# A nanobody against an AlpA family phage regulatory protein

The starting design is a nanobody that rests its CDR loops and part of its framework against a largely hydrophobic surface of an AlpA family phage regulatory protein from Burkholderiaceae.

Target: MATKAATAQPAGGASLPTPEALPADGFTRWSGLKAFVPFSRETVRKRELEGRFPQRQHLGSERCAAWPNRELHKWFADPQNYRVEA

Starting nanobody: EVQLVESGGGLVQAGGSLRLFCAASGFTEGTLYDAWLRQAPGKRREWVALIWSSGGLWYAKSVKDRFTISRDNAKNTVSLQMNSLKPEDTAIYFCAKIYEHRGELILSWGQGTQVTVSS

The two are predicted to dock like this:
């Protein structure tokens, strides 16, 4: 029996992937951020160094890097014009 | 609360073209960007193209100059024109939308439409 999985399904919420959310406050680690951006981790690092992406912070140790959600919200609102404030 | 439905997928010969459409329903206020992603068999989902509400564009290196994302605000649709298709473009293609809802950013996807490129 051929499946219809290769064709687009009609509109319906039951089969849809679970939406992801990025909270207004707090911090998001790479594991959560990667779902929201089209960039590799290395590309994000390059943009941070250029001041064109929010700066990561190290929470407790160097291996606990995360990005402030407030800055992520600013970036998502206008990525092309985002600049880290001096 | 946003629902996304992809259409336009199918089987196409290498070198051919196909146009995908994404229709959004529900409230769409607060949209920050629309995107296309794809997932090939046995691979992770990858970003293909993105159009910000501000008009900015992004394309994956593998599809740049072959694919074009566009948005029709009057029809509340986003499309992906795919030219010069290759077998490695075979995947389920999903449209996605990031929008603000109740102070959070929400990323939603549709169920996808299959694109198969034969040699």
């Amino acid at each position: 029996m051929a499946t219809k999985a290769a064709t687009a399904q009609p509109a319906g919420g039951a089969s849809l992937p679970t939406p992801e959310a990025l909270p207004a406050d707090g911090f998001t680690r790479w594991s959560g951020l990667k779902a929201f951006v089209p960039f590799s981790r290395e590309t994000v690092r390059k943009r941070e160094l250029e001041g064109r992406f929010p700066q990561r912070q190290h929470l407790g140790s160097e291996r606990c890097a995360a990005w402030p959600n407030r800055e992520l919200h600013k970036w998502f609102a206008d990525p092309q014009n985002y600049r880290v404030e001096a | 609360e946003v629902q996304l439905v992809e259409s336009g997928g199918g089987l196409v010969q290498a070198g051919g073209s196909l146009r995908l459409f994404c229709a959004a329903s529900g409230f769409t206020e607060g949209t920050l960007y629309d995107a296309w992603l794809r997932q090939a068999p046995g691979k992770r989902r990858e970003w293909v193209a993105l159009i910000w509400s501000s008009g900015g564009l992004w394309y994956a290196k593998s599809v740049k100059d072959r694919f074009t994302i566009s948005r029709d605000n009057a029809k509340n649709t986003v499309s992906l024109q795919m030219n010069s298709l290759k077998p490695e473009d075979t995947a389920i293609y999903f449209c996605a939308k990031i929008y603000e809802h109740r102070g959070e950013l929400i990323l939603s996807w549709g169920q996808g439409t299959q694109v198969t490129v034969s040699s």

All structures and outcomes here are computed, and none has been checked by experiment. Numbering runs sequentially along each chain, without an antibody scheme.

In CDR3, Leu105 and Leu107 form backbone hydrogen bonds with target Leu22 and Glu20. Their side chains join binder Ile98, Leu32 and Tyr33 around target Phe36 and Phe76. Binder Trp47, Leu50 and Trp58 gather at target Pro38. This design is our first baseline, and every mutation is in the nanobody.

## Leu32 to Met and Trp52 to Ile

What happens if both positions stay hydrophobic but change shape? The mutant is predicted to bind far more weakly. Leu32 lay against target Phe76 and Trp52 against target Trp75 and Pro79, but now no reliable pose emerges. Hydrophobicity alone seems insufficient at one or both sites.

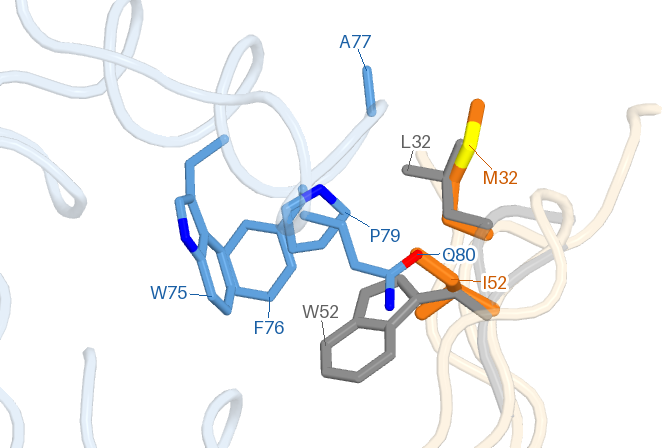
Trp52 to Ile and Leu32 to Met are overlaid on the baseline pose near target Trp75, Phe76 and Pro79, with old side chains gray, new ones orange and target residues blue. Dashes in these pictures mark polar contacts in a single prediction; the description keeps to bonds found in a majority of the models.

## Gly103 to Leu and Ser108 to Leu

How does CDR3 take two extra leucines? Predicted binding is much weaker, with no dependable placement. Gly103 only grazed target Ala24 and His73, and Ser108 target Pro19, so lost contacts explain little. The loop may need glycine's flexibility, or may lack room.

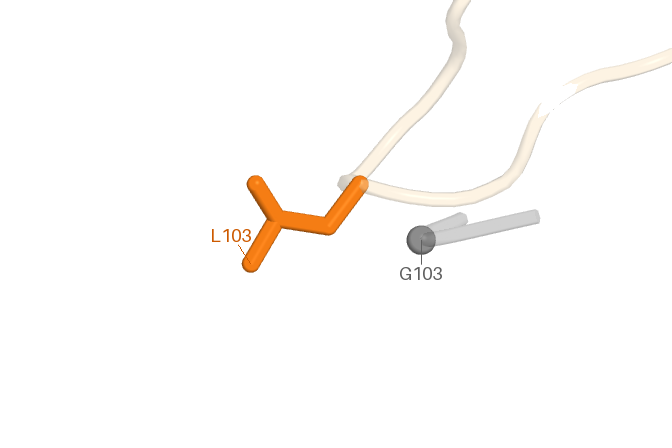
Gly103 to Leu is overlaid on the baseline pose, with no target residue close enough to draw.

## Leu32 to Ser and Leu105 to Asn

What if two leucines turn polar? This mutant is expected to bind far more weakly, and its position becomes uncertain. Both leucines covered target Phe76, with Leu105 also meeting target His73. Polar groups probably make poor partners for that aromatic patch.

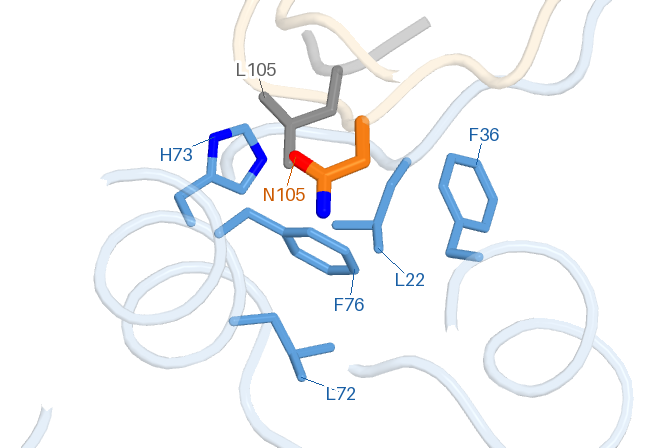
Leu105 to Asn is superimposed on the baseline pose beside target Leu22, His73 and Phe76.

## Ile106 to Lys and Leu107 to Tyr

What do a charge and a ring do in CDR3? The nanobody is predicted to bind more weakly, in a different pose. Lys106 loses the contact with target Ala21. Tyr107 meets target Pro10 and Gln80, giving up the backbone bond to target Glu20 and the packing against Ala35 and Phe36.

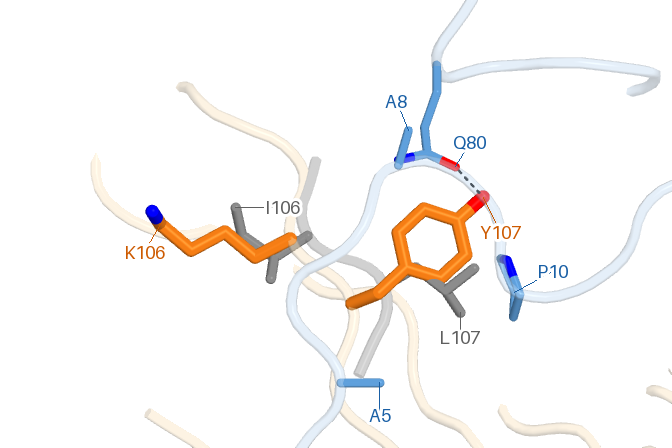
Leu107 to Tyr and Ile106 to Lys appear near target Pro10 and Gln80, with the old binder laid onto the new pose.

## Leu57 to His and Ile106 to Tyr

Suppose rings enter both CDR2 and CDR3: what follows? Modelled binding weakens and the pose shifts. Leu57 brushed target Gln80 and Ile106 sat against target Ala21, while neither replacement holds a steady contact. Position 106 may prefer a compact aliphatic group.

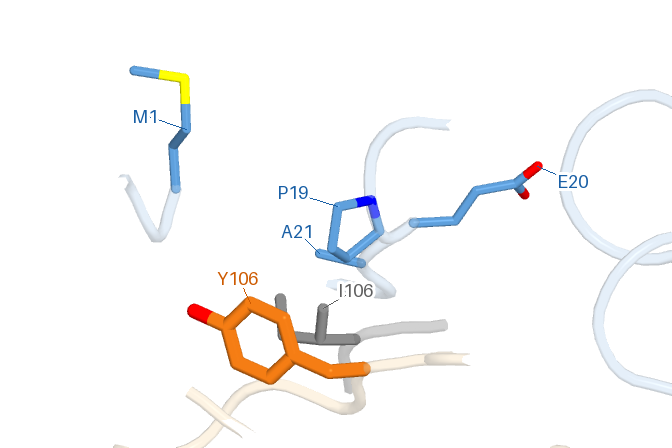
Ile106 to Tyr is shown with target Pro19, Glu20 and Ala21.

## Trp52 to Tyr and Leu105 to Ile

Do two conservative mutations matter? Predicted binding is about the same, so the baseline stays. In a shifted pose, Tyr52 keeps target Pro79 but loses Trp75. Ile105 retains leucine's contacts and adds target Phe36. Since the isoleucine mutant at 52 fared badly, a ring may be what counts there.

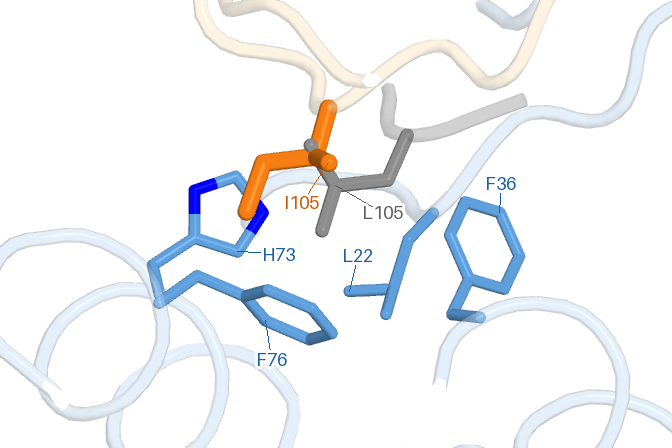
Leu105 to Ile is shown among target Leu22, Phe36, His73 and Phe76.

## Leu57 to Ile and Ser108 to Asp

What comes of an isomer in CDR2 and an acid in CDR3? Far weaker binding is predicted, without a trustworthy pose. The original residues only skimmed target Gln80 and Pro19, which leaves the loss unexplained. An aspartate at the rim may be costly to strip of water.

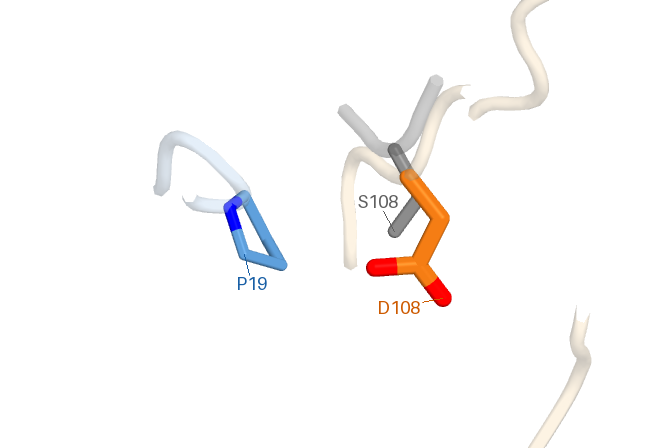
Ser108 to Asp is overlaid on the baseline pose beside target Pro19.

## Tyr33 to Asp and Ser54 to Arg

How do new charges in CDR1 and CDR2 fare? The mutant is predicted to bind much more weakly and cannot be placed reliably. Tyr33 hydrogen-bonded to the backbone of target Phe36 and leaned on Phe76, while Ser54 grazed target Asp78 and Gln80. An acid beside those phenylalanines is plausibly unfavorable, though the arginine may contribute.

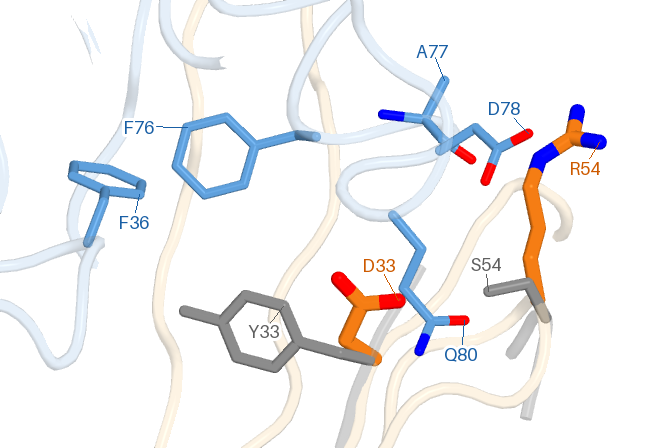
Tyr33 to Asp and Ser54 to Arg are superimposed on the baseline pose near target Phe36, Phe76, Asp78 and Gln80.

## Glu104 to Asn and Leu105 to Ile

What if CDR3 drops a charge and reshapes the next side chain? Computed binding is essentially unchanged, and the baseline stands. Asn104 only brushes target Pro23, where glutamate packed, while Ile105 again adds target Phe36. The mutations may be neutral or may cancel.

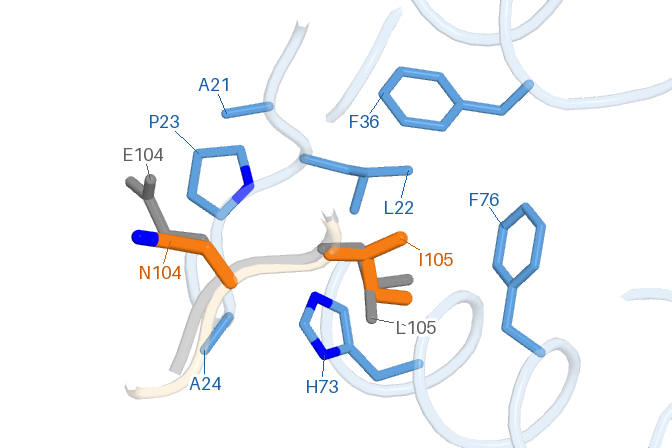
Leu105 to Ile and Glu104 to Asn appear with target Pro23, Phe36, His73 and Phe76.

## Leu105 to Phe and Leu107 to Ala

Can bulk move from one CDR3 position to another? The prediction is for far weaker binding, with no settled pose. Phenylalanine may crowd target His73 and Phe76, while alanine probably cannot fill leucine's place against target Ala35 and Phe36.

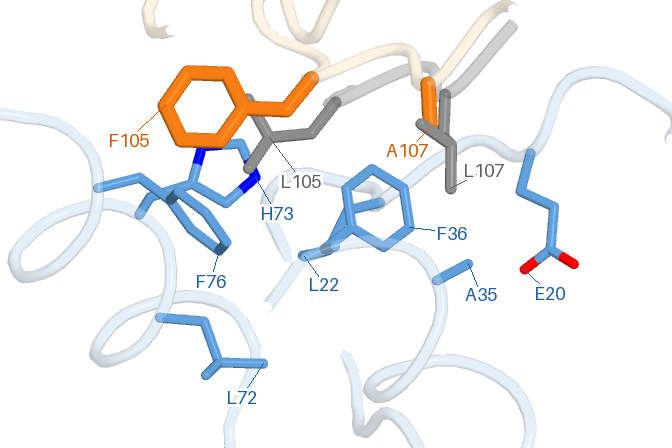
Leu105 to Phe and Leu107 to Ala are shown with target Ala35, Phe36, His73 and Phe76.

## Glu29 to Ser and Ser53 to Arg

What happens when CDR1 loses an acid and CDR2 gains a base? This mutant is predicted to bind more tightly and becomes the baseline. Neither original residue held a steady contact, nor does Ser29. In a shifted pose, Arg53 hydrogen-bonds to the backbone of target Ala77. Arginine's reach plausibly helps, although the two mutations are not tested apart.

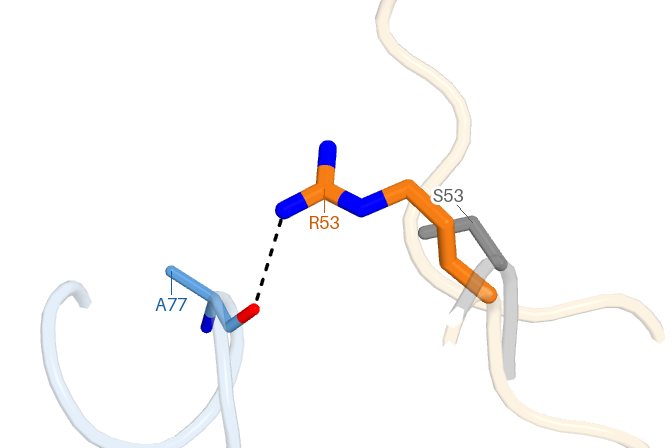
Ser53 to Arg is shown with target Ala77.

## Leu32 to Phe and Leu107 to Phe

How do phenylalanines compare with these leucines? Against the new baseline, predicted binding is weaker and the pose is different. Phe32 loses target Phe76, and Phe107 leaves target Glu20 and Phe36 for Leu16 and Gln80. As with tyrosine, a ring at 107 may not fit the original site.

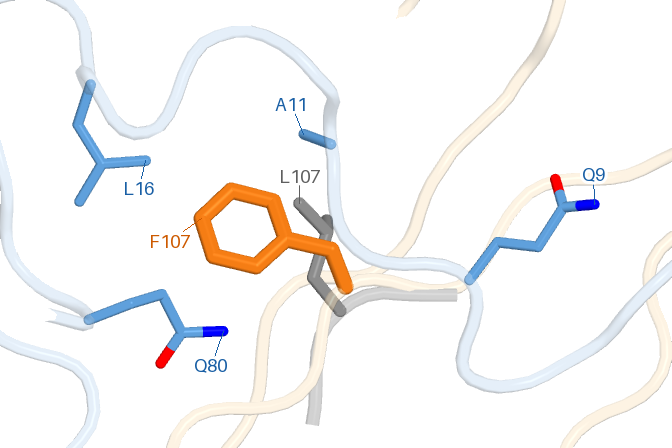
Leu107 to Phe appears near target Leu16 and Gln80, with the old binder laid onto the new pose.

## Glu104 to Gly and Leu105 to Ile

What if glycine accompanies Ile105? The mutant is expected to bind more weakly, and its pose shifts. Gly104 loses the packing against target Pro23, while Ile105 makes its familiar contacts. Because Ile105 was tolerated in earlier pairs, glycine's flexibility is the likelier cause.

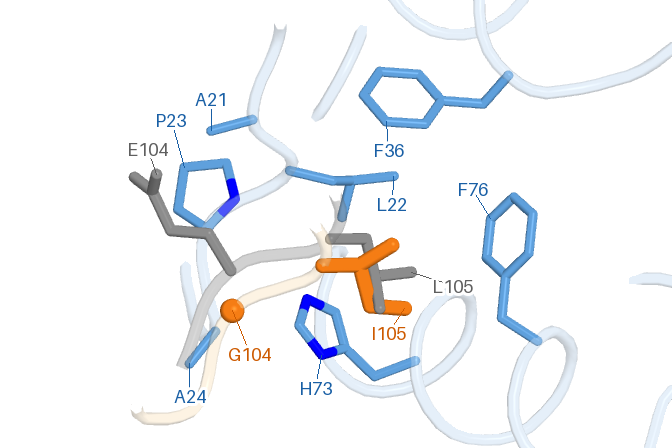
Leu105 to Ile and Glu104 to Gly are drawn with target Leu22, Pro23, Phe36 and Phe76.

## Ile98 to Tyr and Ile106 to Phe

What happens when two CDR3 isoleucines become aromatic? Predicted binding weakens sharply. Tyr98 still meets target Phe36 and Phe76, but Phe106 only grazes target Ala21. As the pose shifts, binder Arg45 gains target Pro17 and binder Leu105 loses target Phe76, suggesting that the bulk displaces the loop.

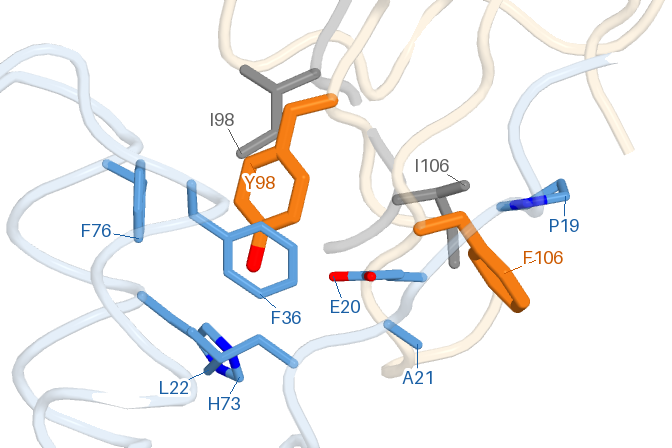
Ile98 to Tyr and Ile106 to Phe appear with target Ala21, Phe36 and Phe76.

## Glu104 to Gln and Leu105 to Val

How does the loop respond to an amide and a shorter hydrophobe? The nanobody is predicted to bind more weakly. Val105 keeps leucine's partners and adds target Phe36, but Gln104 merely brushes target Pro23. Elsewhere, binder Ile106 loses target Ala21, and binder Trp52 loses its baseline contact with target Phe76. The cost may lie in these indirect changes.

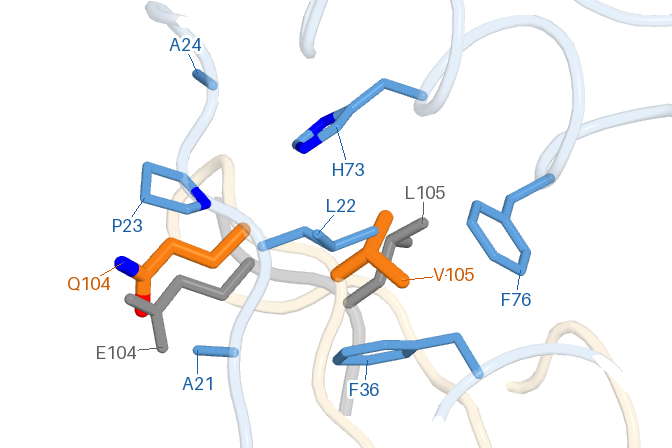
Leu105 to Val and Glu104 to Gln are shown with target Ala21, Pro23, Phe36 and Phe76.

## Tyr33 to Ser and Glu104 to Pro

What about serine in CDR1 with proline in CDR3? Tighter binding is predicted, and both mutations join the baseline. The contacts do not explain it: Ser33 loses target Phe36 and Phe76, Pro104 only skims target Pro23 and its surroundings, and binder Trp52 loses target Trp75 and Phe76. Proline may hold CDR3 in its bound shape, but neither mutation is isolated.

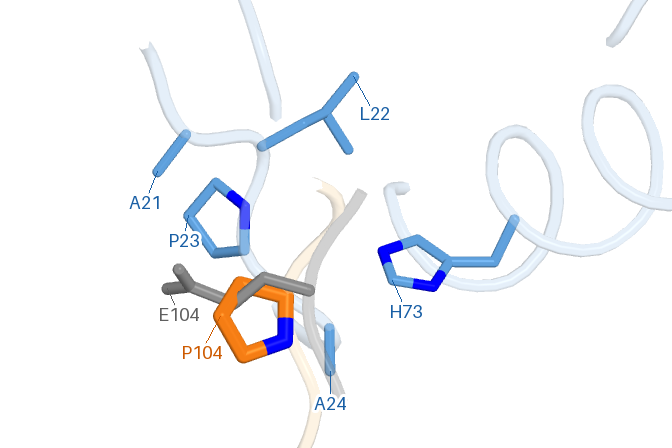
Glu104 to Pro is shown beside target Leu22, Pro23, Ala24 and His73.

## Pro104 to Gly and Leu105 to Ile

What if that proline becomes glycine, next to isoleucine? The mutant is predicted to bind more weakly and is not kept. Gly104 grazes the same residues as proline, and Ile105 again adds target Phe36. With no contact lost at either position, backbone stiffness is a plausible explanation.

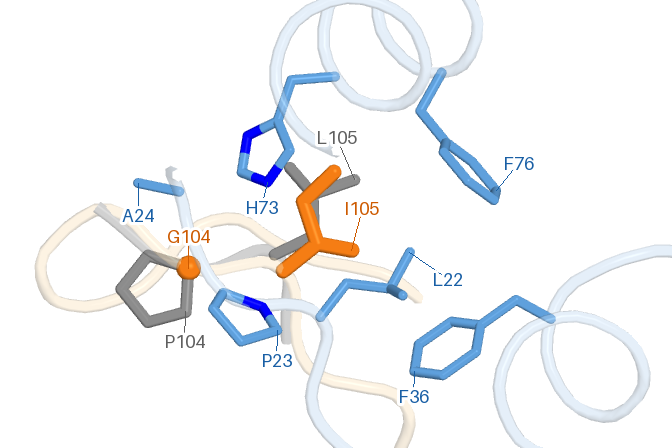
Leu105 to Ile and Pro104 to Gly appear with target Leu22, Pro23, Phe36 and His73.

## The resulting design and what the target wants

The best design carries Glu29 to Ser, Tyr33 to Ser, Ser53 to Arg and Glu104 to Pro. It is predicted to bind far more tightly than the start, with moderate confidence in its modelled interface.

Final nanobody: EVQLVESGGGLVQAGGSLRLFCAASGFTSGTLSDAWLRQAPGKRREWVALIWRSGGLWYAKSVKDRFTISRDNAKNTVSLQMNSLKPEDTAIYFCAKIYEHRGPLILSWGQGTQVTVSS

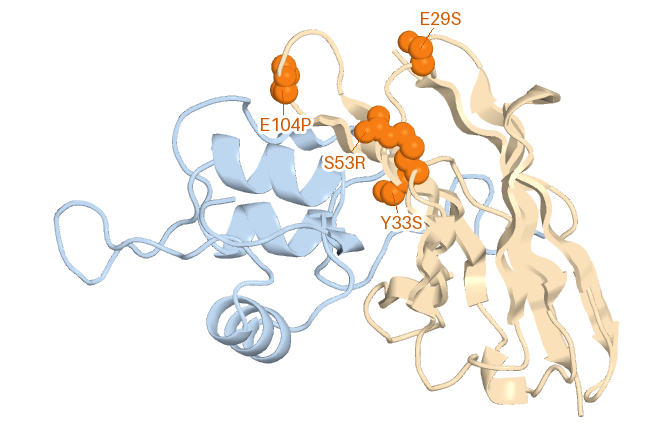
The whole final complex shows the target in pale blue and the binder in pale orange, with side chains that differ from the start as orange spheres.

The predictions favor a CDR3 that pairs its backbone with target Glu20 and Leu22 and presents medium-sized aliphatic side chains. Binder Ile98 and Leu107 cover target Phe36, Ile106 meets target Ala21, and Leu105 covers target His73 and Phe76, with isoleucine sometimes tolerated in its place.

Around that core, they favor keeping binder Leu32 on target Phe76 and an aromatic residue at 52 against target Pro79. Binder Trp47, Leu50 and Trp58 at target Pro38, and binder Trp109 at target Pro17, also carry the interface but are never varied. Ser29 with Arg53, and Ser33 with Pro104, are favored as pairs.

Because mutations always come in twos, the warnings are tentative. The predictions disfavor rings at binder positions 98 and 105 to 107, polar replacements for Leu32 and Leu105, aspartate at 33, larger residues at 103 and 108, and glycine at 104.